# A nanobody against a Dyadobacter BrnT family toxin

Target, a BrnT family toxin from Dyadobacter: MIEFEWDQNNIKHVCDDYPERGNTVFGVESVFYDPDFLVTSKRLIRGELRYYAVGVNSLEMVKAVVYTISGTKVRPISCWPANKQTKRYYYENRKN

Starting nanobody, numbered sequentially along the chain: QVQLVESGGGLVQAGGSLRLSCAASGSTSNTVKRGWYRQAPGKQRELVATIYIRGQINYADSVKGRFTISRDNAKNTVYLQMNSLKPEDTAVYYCRHVLAVGLRASSYWGQGTQVTVSS

Backbone model:
């Protein structure tokens, strides 16, 4: 089981601040359950290692996500619809 | 190590019903989702229905209202009740389990069961 860290801060940023994206806690978590989930880059931002990745959510929509690792838990930071180039990259690297 | 065996496929007339079963054996405690996919000749495999460990369900638009996914966790079995079948539902139906090991998800597939809907 993948464990996630959610608090008021990242729920607000990921789900509430961008209502047009339609993110829910479950919808964002479902991206990480994609066996073809693909980490595309890592960035150190203000002392925190952030991972950038792509996968499909529970509705089979291709999403880009930003997250960090807090202990053994995934902490989602952002989630949005992948652009055409990112979708192409995802499908070209799909193995499952 | 999970093995999946589908059953319940066959030939049926349009408007009829079938019930597919997928029995899992092996280590299933890390399962995060289970589902059904189908592949018609000359087409890509497509999602039909999924059920997540916490009970959330998703259906493809083409089957909503006609198909129902369910599970029996005690039997390690997932079902697909298919009602009001149409010729366009003709395909090989595959069961899929997704397990999470650490921070990585892994996919297991069954061998598939043929469903043929005649007009």
């Amino acid at each position: 089981m993948i464990e996630f860290e959610w608090d008021q801060n990242n729920i607000k940023h990921v789900c509430d601040d961008y209502p047009e994206r339609g993110n829910t806690v479950f919808g964002v978590e479902s991206v990480f359950y994609d066996p073809d989930f693909l980490v595309t880059s890592k960035r150190l931002i203000r002392g925190e290692l952030r991972y950038y990745a792509v996968g499909v959510n529970s509705l089979e929509m291709v999403k880009a996500v930003v997250y960090t690792i807090s202990g053994t838990k995934v902490r989602p930071i952002s989630c949005w619809p992948a652009n055409k180039q990112t979708k192409r990259y995802y499908y070209e690297n799909r193995k499952n | 190590q999970v093995q999946l065996v589908e059953s319940g496929g066959g030939l049926v007339q349009a408007g009829g019903s079938l019930r597919l079963s997928c029995a899992a054996s092996g280590s299933t405690s890390n399962t995060v989702k289970r589902g059904w996919y189908r592949q018609a000749p000359g087409k890509q495999r497509e999602l039909v229905a999924t059920i997540y460990i916490r009970g959330q369900i998703n259906y493809a638009d083409s089957v909503k209202g006609r198909f129902t996914i369910s599970r029996d966790n005690a039997k390690n079995t997932v079902y697909l009740q298919m009602n009001s079948l149409k010729p366009e539902d003709t395909a090989v139906y595959y069961c899929r389990h997704v397990l999470a090991v650490g921070l990585r998800a892994s996919s297991y597939w069954g061998q598939g069961t043929q469903v043929t809907v005649s007009s």

Every structure and effect described here is computed rather than measured.

## CDR3 and the edge of CDR2

According to the prediction, A100S makes the binder no better or worse at holding the target. Ala100, in CDR3, forms a backbone hydrogen bond with the target's Met1 and rests against Ile2. Serine trades these for contact with the target's Tyr33, which the binder's Tyr52 releases. Another small residue seems acceptable, but alanine stays.

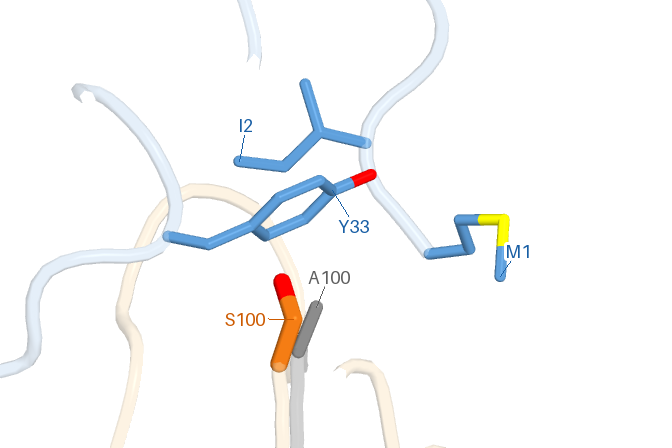
A100S beside the target's Met1, Ile2 and Tyr33, with the old side chain gray, the new one orange and target residues blue. The close-ups each come from a single predicted structure, whose polar contacts are dashed; the text counts only contacts that most of the models share.

Grafting N58F onto the starting design improves its predicted grip. Asn58, in CDR2, hydrogen-bonds to the backbone of the target's Ser58 and touches Leu59. Phenylalanine gives up the bond but lies against Ser58, Leu59 and Phe26, while the binder's framework Tyr37 gains a hydrogen bond to the target's Glu60. A hydrophobic side chain probably suits this partly nonpolar patch, and N58F is carried forward.

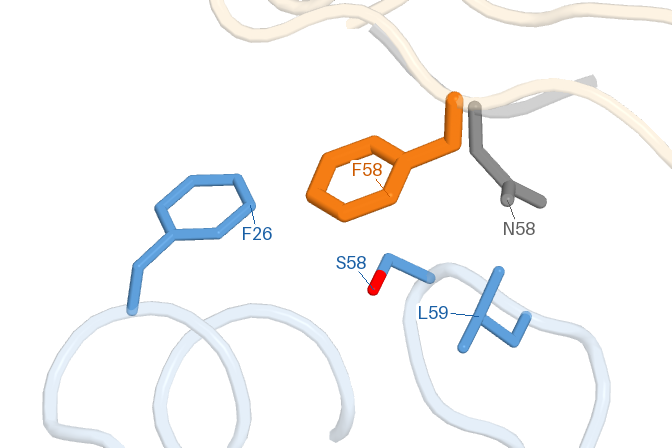
N58F with the target's Phe26, Ser58 and Leu59.

The next candidate pairs L99T with S106T in CDR3, and the computed consequence is strengthened binding. Position 99 has no lasting target contact as either residue, and position 106 only grazes the target's Pro35 before and after. The contacts do not explain the gain, and neither substitution can be credited alone. Both are kept.

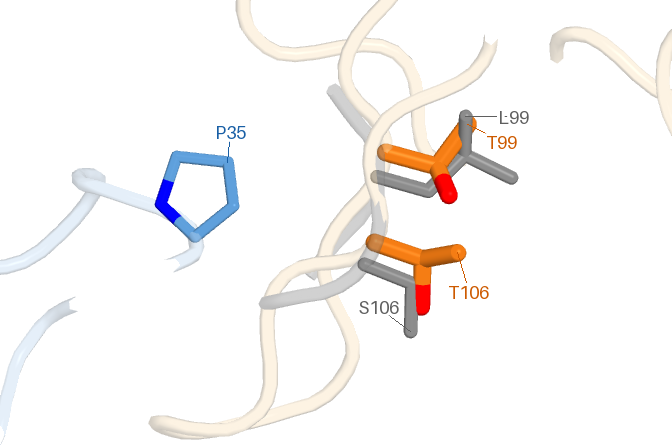
L99T and S106T with the target's Pro35.

As a variant of the best design so far, L103V is predicted to be a weaker binder. Leu103, in CDR3, reaches a hydrophobic cluster formed by the target's Ile2, Phe32 and Val74, whereas valine retains only Ile2. The shorter side chain apparently cannot span the site, so leucine stays.

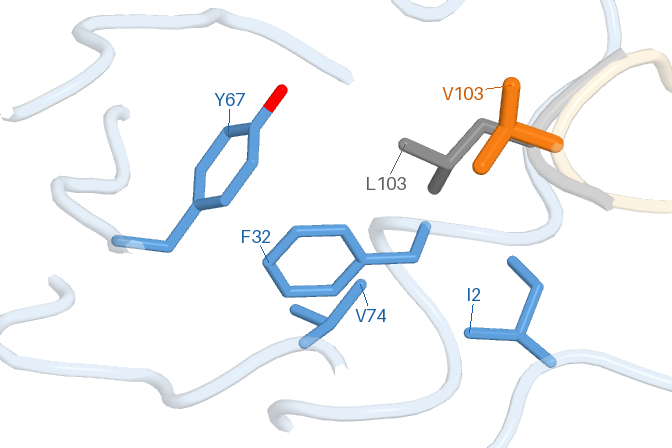
L103V with the target's Ile2, Phe32, Tyr67 and Val74.

## CDR2 near the target's Phe26 and Met1

In the prediction, Q56Y makes the binder much worse at holding the target. Gln56 lies against the target's helical Phe26, and so does the tyrosine. Pairing aromatic rings might look attractive, but it brings no new partner, and the contacts leave the size of the loss unexplained. Glutamine is retained.

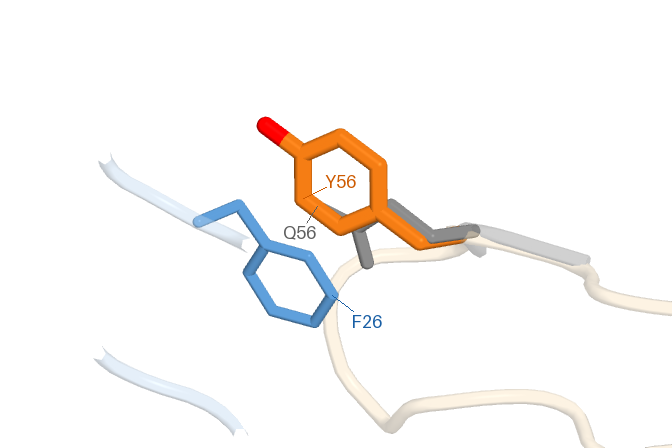
Q56Y beside the target's Phe26.

Introducing I53S leaves the modelled grip about the same. Ile53 touches the target's Met1, while serine finds no consistent partner. That hydrophobic contact seems to contribute little, and the best design so far is unchanged.

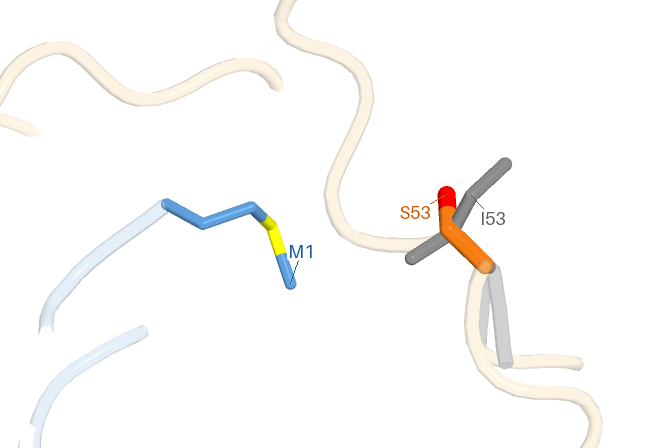
I53S beside the target's Met1.

## Around the target's Tyr33 and Pro35

The predicted consequence of A105V is stronger binding. Ala105, in CDR3, touches only the target's Pro35 at this stage, and valine reaches Tyr33 as well, plausibly filling nonpolar space between the rings.

The surroundings shift too. The binder's Arg96 gains a salt bridge to the target's Asp36, and its Val32 meets Met1. Its Phe58 exchanges the target's Phe26 for Glu60, while Tyr37 loses its hydrogen bond. The benefit may therefore extend beyond local packing. A105V is carried forward.

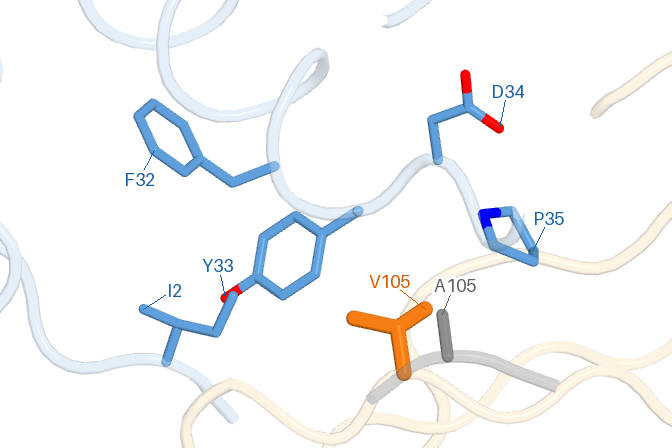
A105V with the target's Ile2, Phe32, Tyr33, Asp34 and Pro35.

The R96K candidate is expected to be a far weaker binder than the best design so far. Arg96, at the base of CDR3, rests on the target's Pro35 and pairs with Asp36. Lysine keeps the charge but loses the salt bridge, merely brushing the target's Pro35 and Asn96. Arginine's reach and flat guanidinium group probably matter, and it stays.

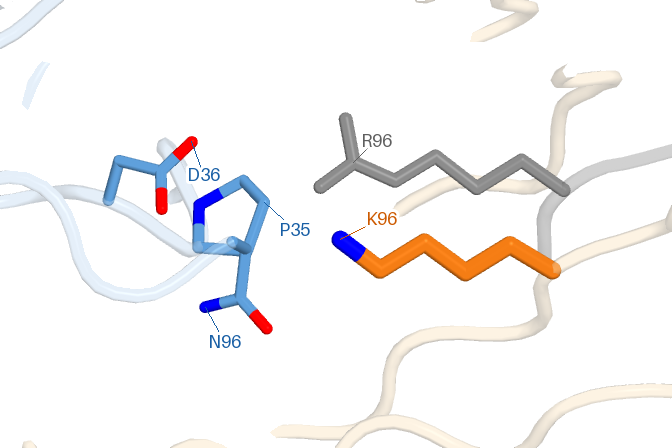
R96K with the target's Pro35, Asp36 and Asn96.

## The target's N-terminus and neighboring helix

According to the prediction, G102N makes the binder neither better nor worse. Gly102, in CDR3, forms a backbone hydrogen bond with the target's Met1, and asparagine preserves it without adding anything. A main-chain interaction need not depend on the side chain, which may explain the tolerance. Glycine remains.

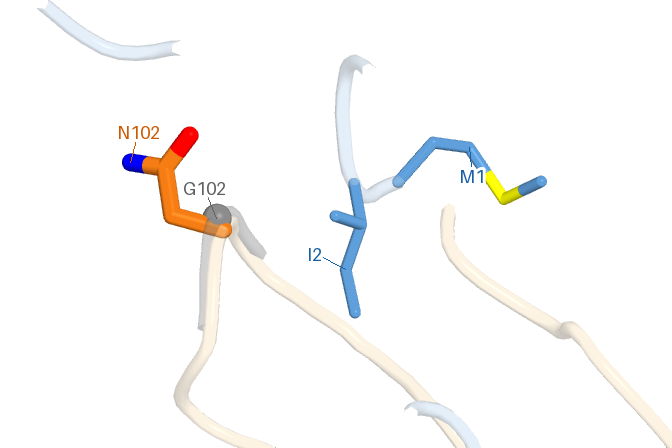
G102N with the target's Met1 and Ile2.

Grafting V32F and L103R together onto the best design so far loosens its predicted grip. In CDR1, Val32 touches the target's Met1 and Tyr33, and phenylalanine adds Phe26 and Ser30. Arg103 keeps leucine's contact with the target's Val74, swaps Ile2 for Ile69 and hydrogen-bonds to the Thr72 backbone.

Meanwhile, the binder's Tyr52 loses the target's Ser30, and Gly102 loses its bond to Met1. The new ring may crowd Tyr52, or the charge may suit the hydrophobic cluster poorly, but the effects cannot be separated. Neither substitution is kept.

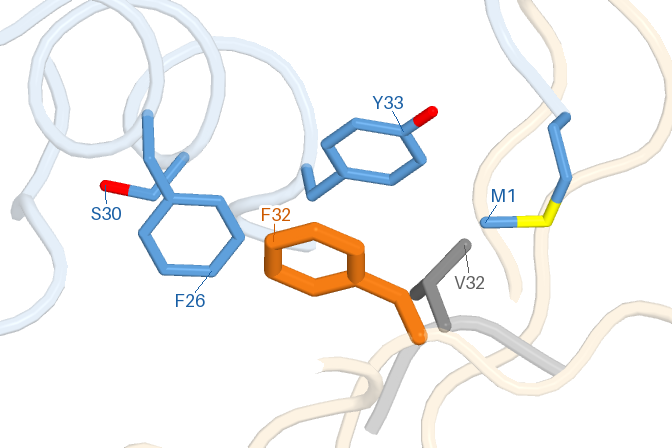
V32F with the target's Met1, Phe26, Ser30 and Tyr33.

For A100V, the computed consequence is greatly weakened binding. Ala100 bonds to the backbone of the target's Met1 and now lies against Tyr33. With valine, no reliable pose emerges, so there are no new contacts to interpret. Since serine was tolerated earlier, a branched side chain may simply be too bulky here. Alanine stays.

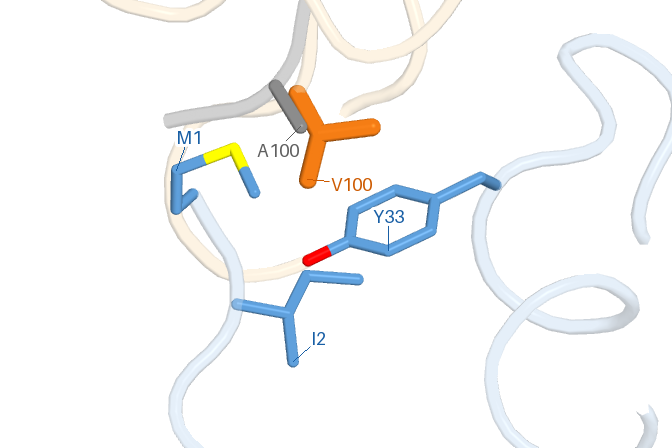
The A100V variant laid onto the earlier design's pose, with the target's Met1, Ile2 and Tyr33.

As a variant of the best design so far, Y52T is predicted to bind far more weakly. Tyr52, in CDR2, bridges the target's helical Phe26 and Ser30 and its loop residue Ser58. Threonine scarcely reaches Ser58, and the binder's Gly102 again loses its bond to Met1. The broad ring seems to brace the interface, and it is retained.

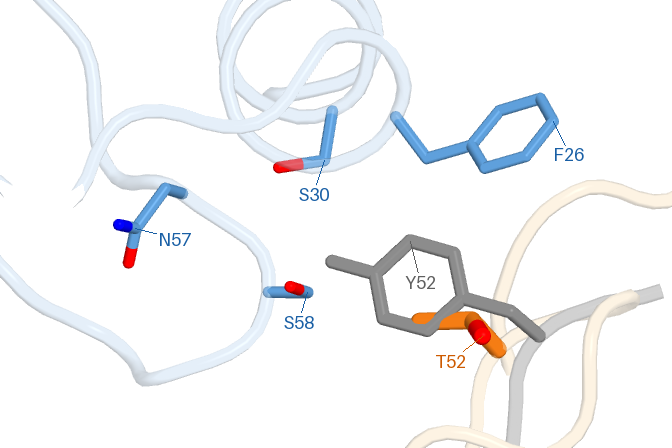
Y52T with the target's Phe26, Ser30, Asn57 and Ser58.

## The flanks of the interface

The prediction has S107Y making the binder much worse at holding the target. Ser107, in CDR3, sits against the target's Pro35. Tyrosine keeps that contact and both touches and hydrogen-bonds to the target's Asn96, but the binder's Arg96 loses its salt bridge to Asp36. As with R96K, that loss accompanies a large drop, suggesting that the ring disturbs a valuable arrangement. Serine stays.

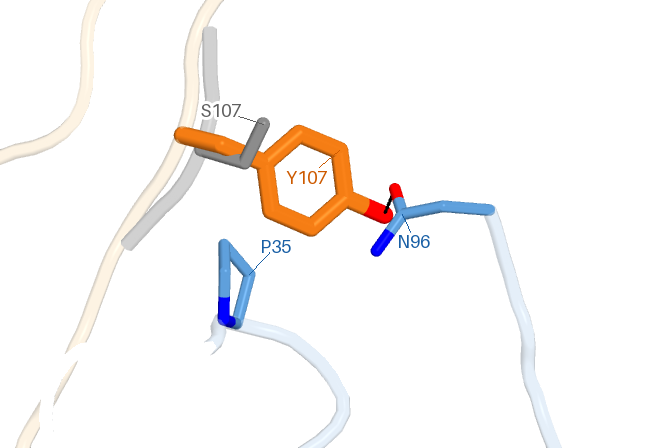
S107Y with the target's Pro35 and Asn96.

Adding F58I and G102N together leaves the expected grip essentially unchanged. Where Phe58 meets the target's Leu59 and Glu60, isoleucine meets Ser58. Asn102 now only skims the target's Met1 and Ile2, without glycine's backbone bond.

The Arg96 salt bridge also disappears, but the binder's Lys33 gains a hydrogen bond to the target's Tyr33 backbone, and its Tyr37 regains one to Glu60. These may compensate, so the bridge is not indispensable in every setting. With G102N neutral alone, isoleucine appears acceptable at 58, though neither substitution is adopted.

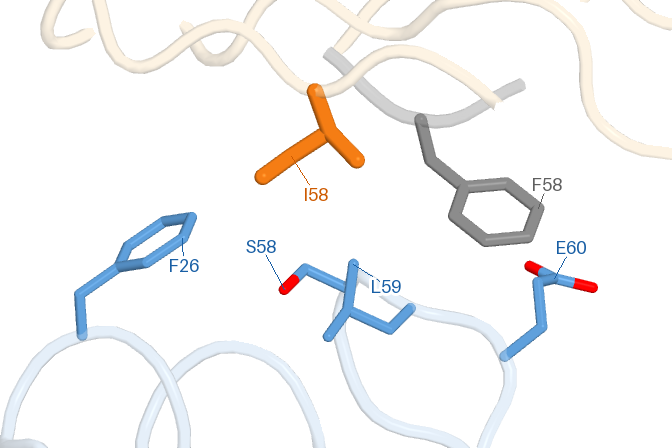
F58I with the target's Phe26, Ser58, Leu59 and Glu60.

The modelled consequence of N30F is sharply weakened binding. Asn30, in CDR1, has only glancing contact with the target's Met1, yet the phenylalanine candidate yields no trustworthy pose. So light a contact does not explain the loss, though an effect on the loop's shape is possible. Asparagine is kept.

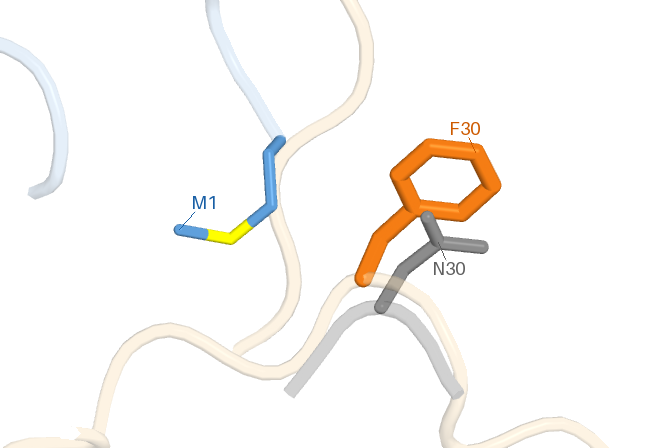
The N30F variant laid onto the earlier design's pose, with the target's Met1.

The V101S candidate is predicted to bind about as well as the best design so far. Val101, in CDR3, just brushes the target's Met1, and serine has no persistent contact. The binder's Val32 and Gly102 let go of Met1 while Ile53 picks it up, and Tyr37 replaces Phe58 against the target's Glu60. These exchanges seem to balance, and valine remains.

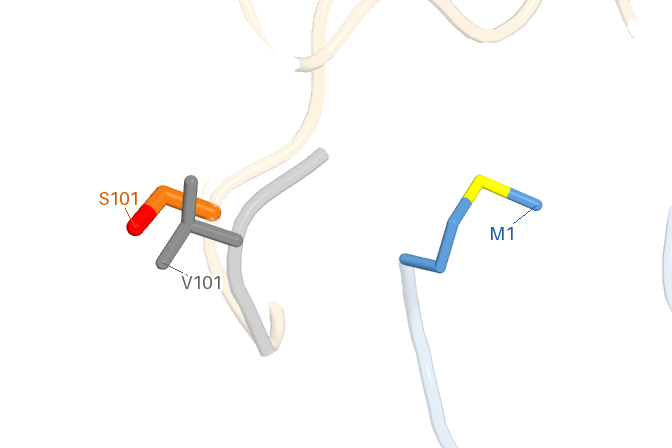
V101S beside the target's Met1.

## What this target wants

The best design overall carries N58F, L99T, A105V and S106T. It has a confidently modelled interface and is predicted to bind far better than the start.

Final nanobody: QVQLVESGGGLVQAGGSLRLSCAASGSTSNTVKRGWYRQAPGKQRELVATIYIRGQIFYADSVKGRFTISRDNAKNTVYLQMNSLKPEDTAVYYCRHVTAVGLRVTSYWGQGTQVTVSS

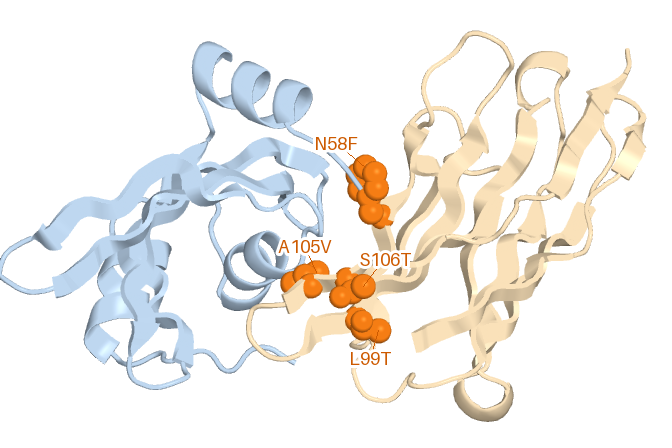
The whole final complex, with the target pale blue, the binder pale orange and side chains that differ from the start as orange spheres.

The predictions favor a largely nonpolar interface supported by a few polar links. In CDR2, they favor tyrosine at 52 across the target's Phe26, Ser30 and Ser58, glutamine at 56, and a hydrophobic residue at 58 beside the target's Ser58 to Glu60 stretch. In CDR3, they favor leucine at 103 against the target's Ile2 and Val74, valine at 105 against Tyr33 and Pro35, and arginine at 96 reaching Asp36. Position 100 should stay small beside the target's N-terminus, and the threonines at 99 and 106 are supported only as a pair.

Binder positions 53, 101 and 102 tolerate the polar replacements tried. The predictions argue against shortening 52 or 103, lysine at 96, valine at 100, the V32F and L103R combination, and aromatic rings at 30, 56 or 107, even where a larger side chain adds contacts.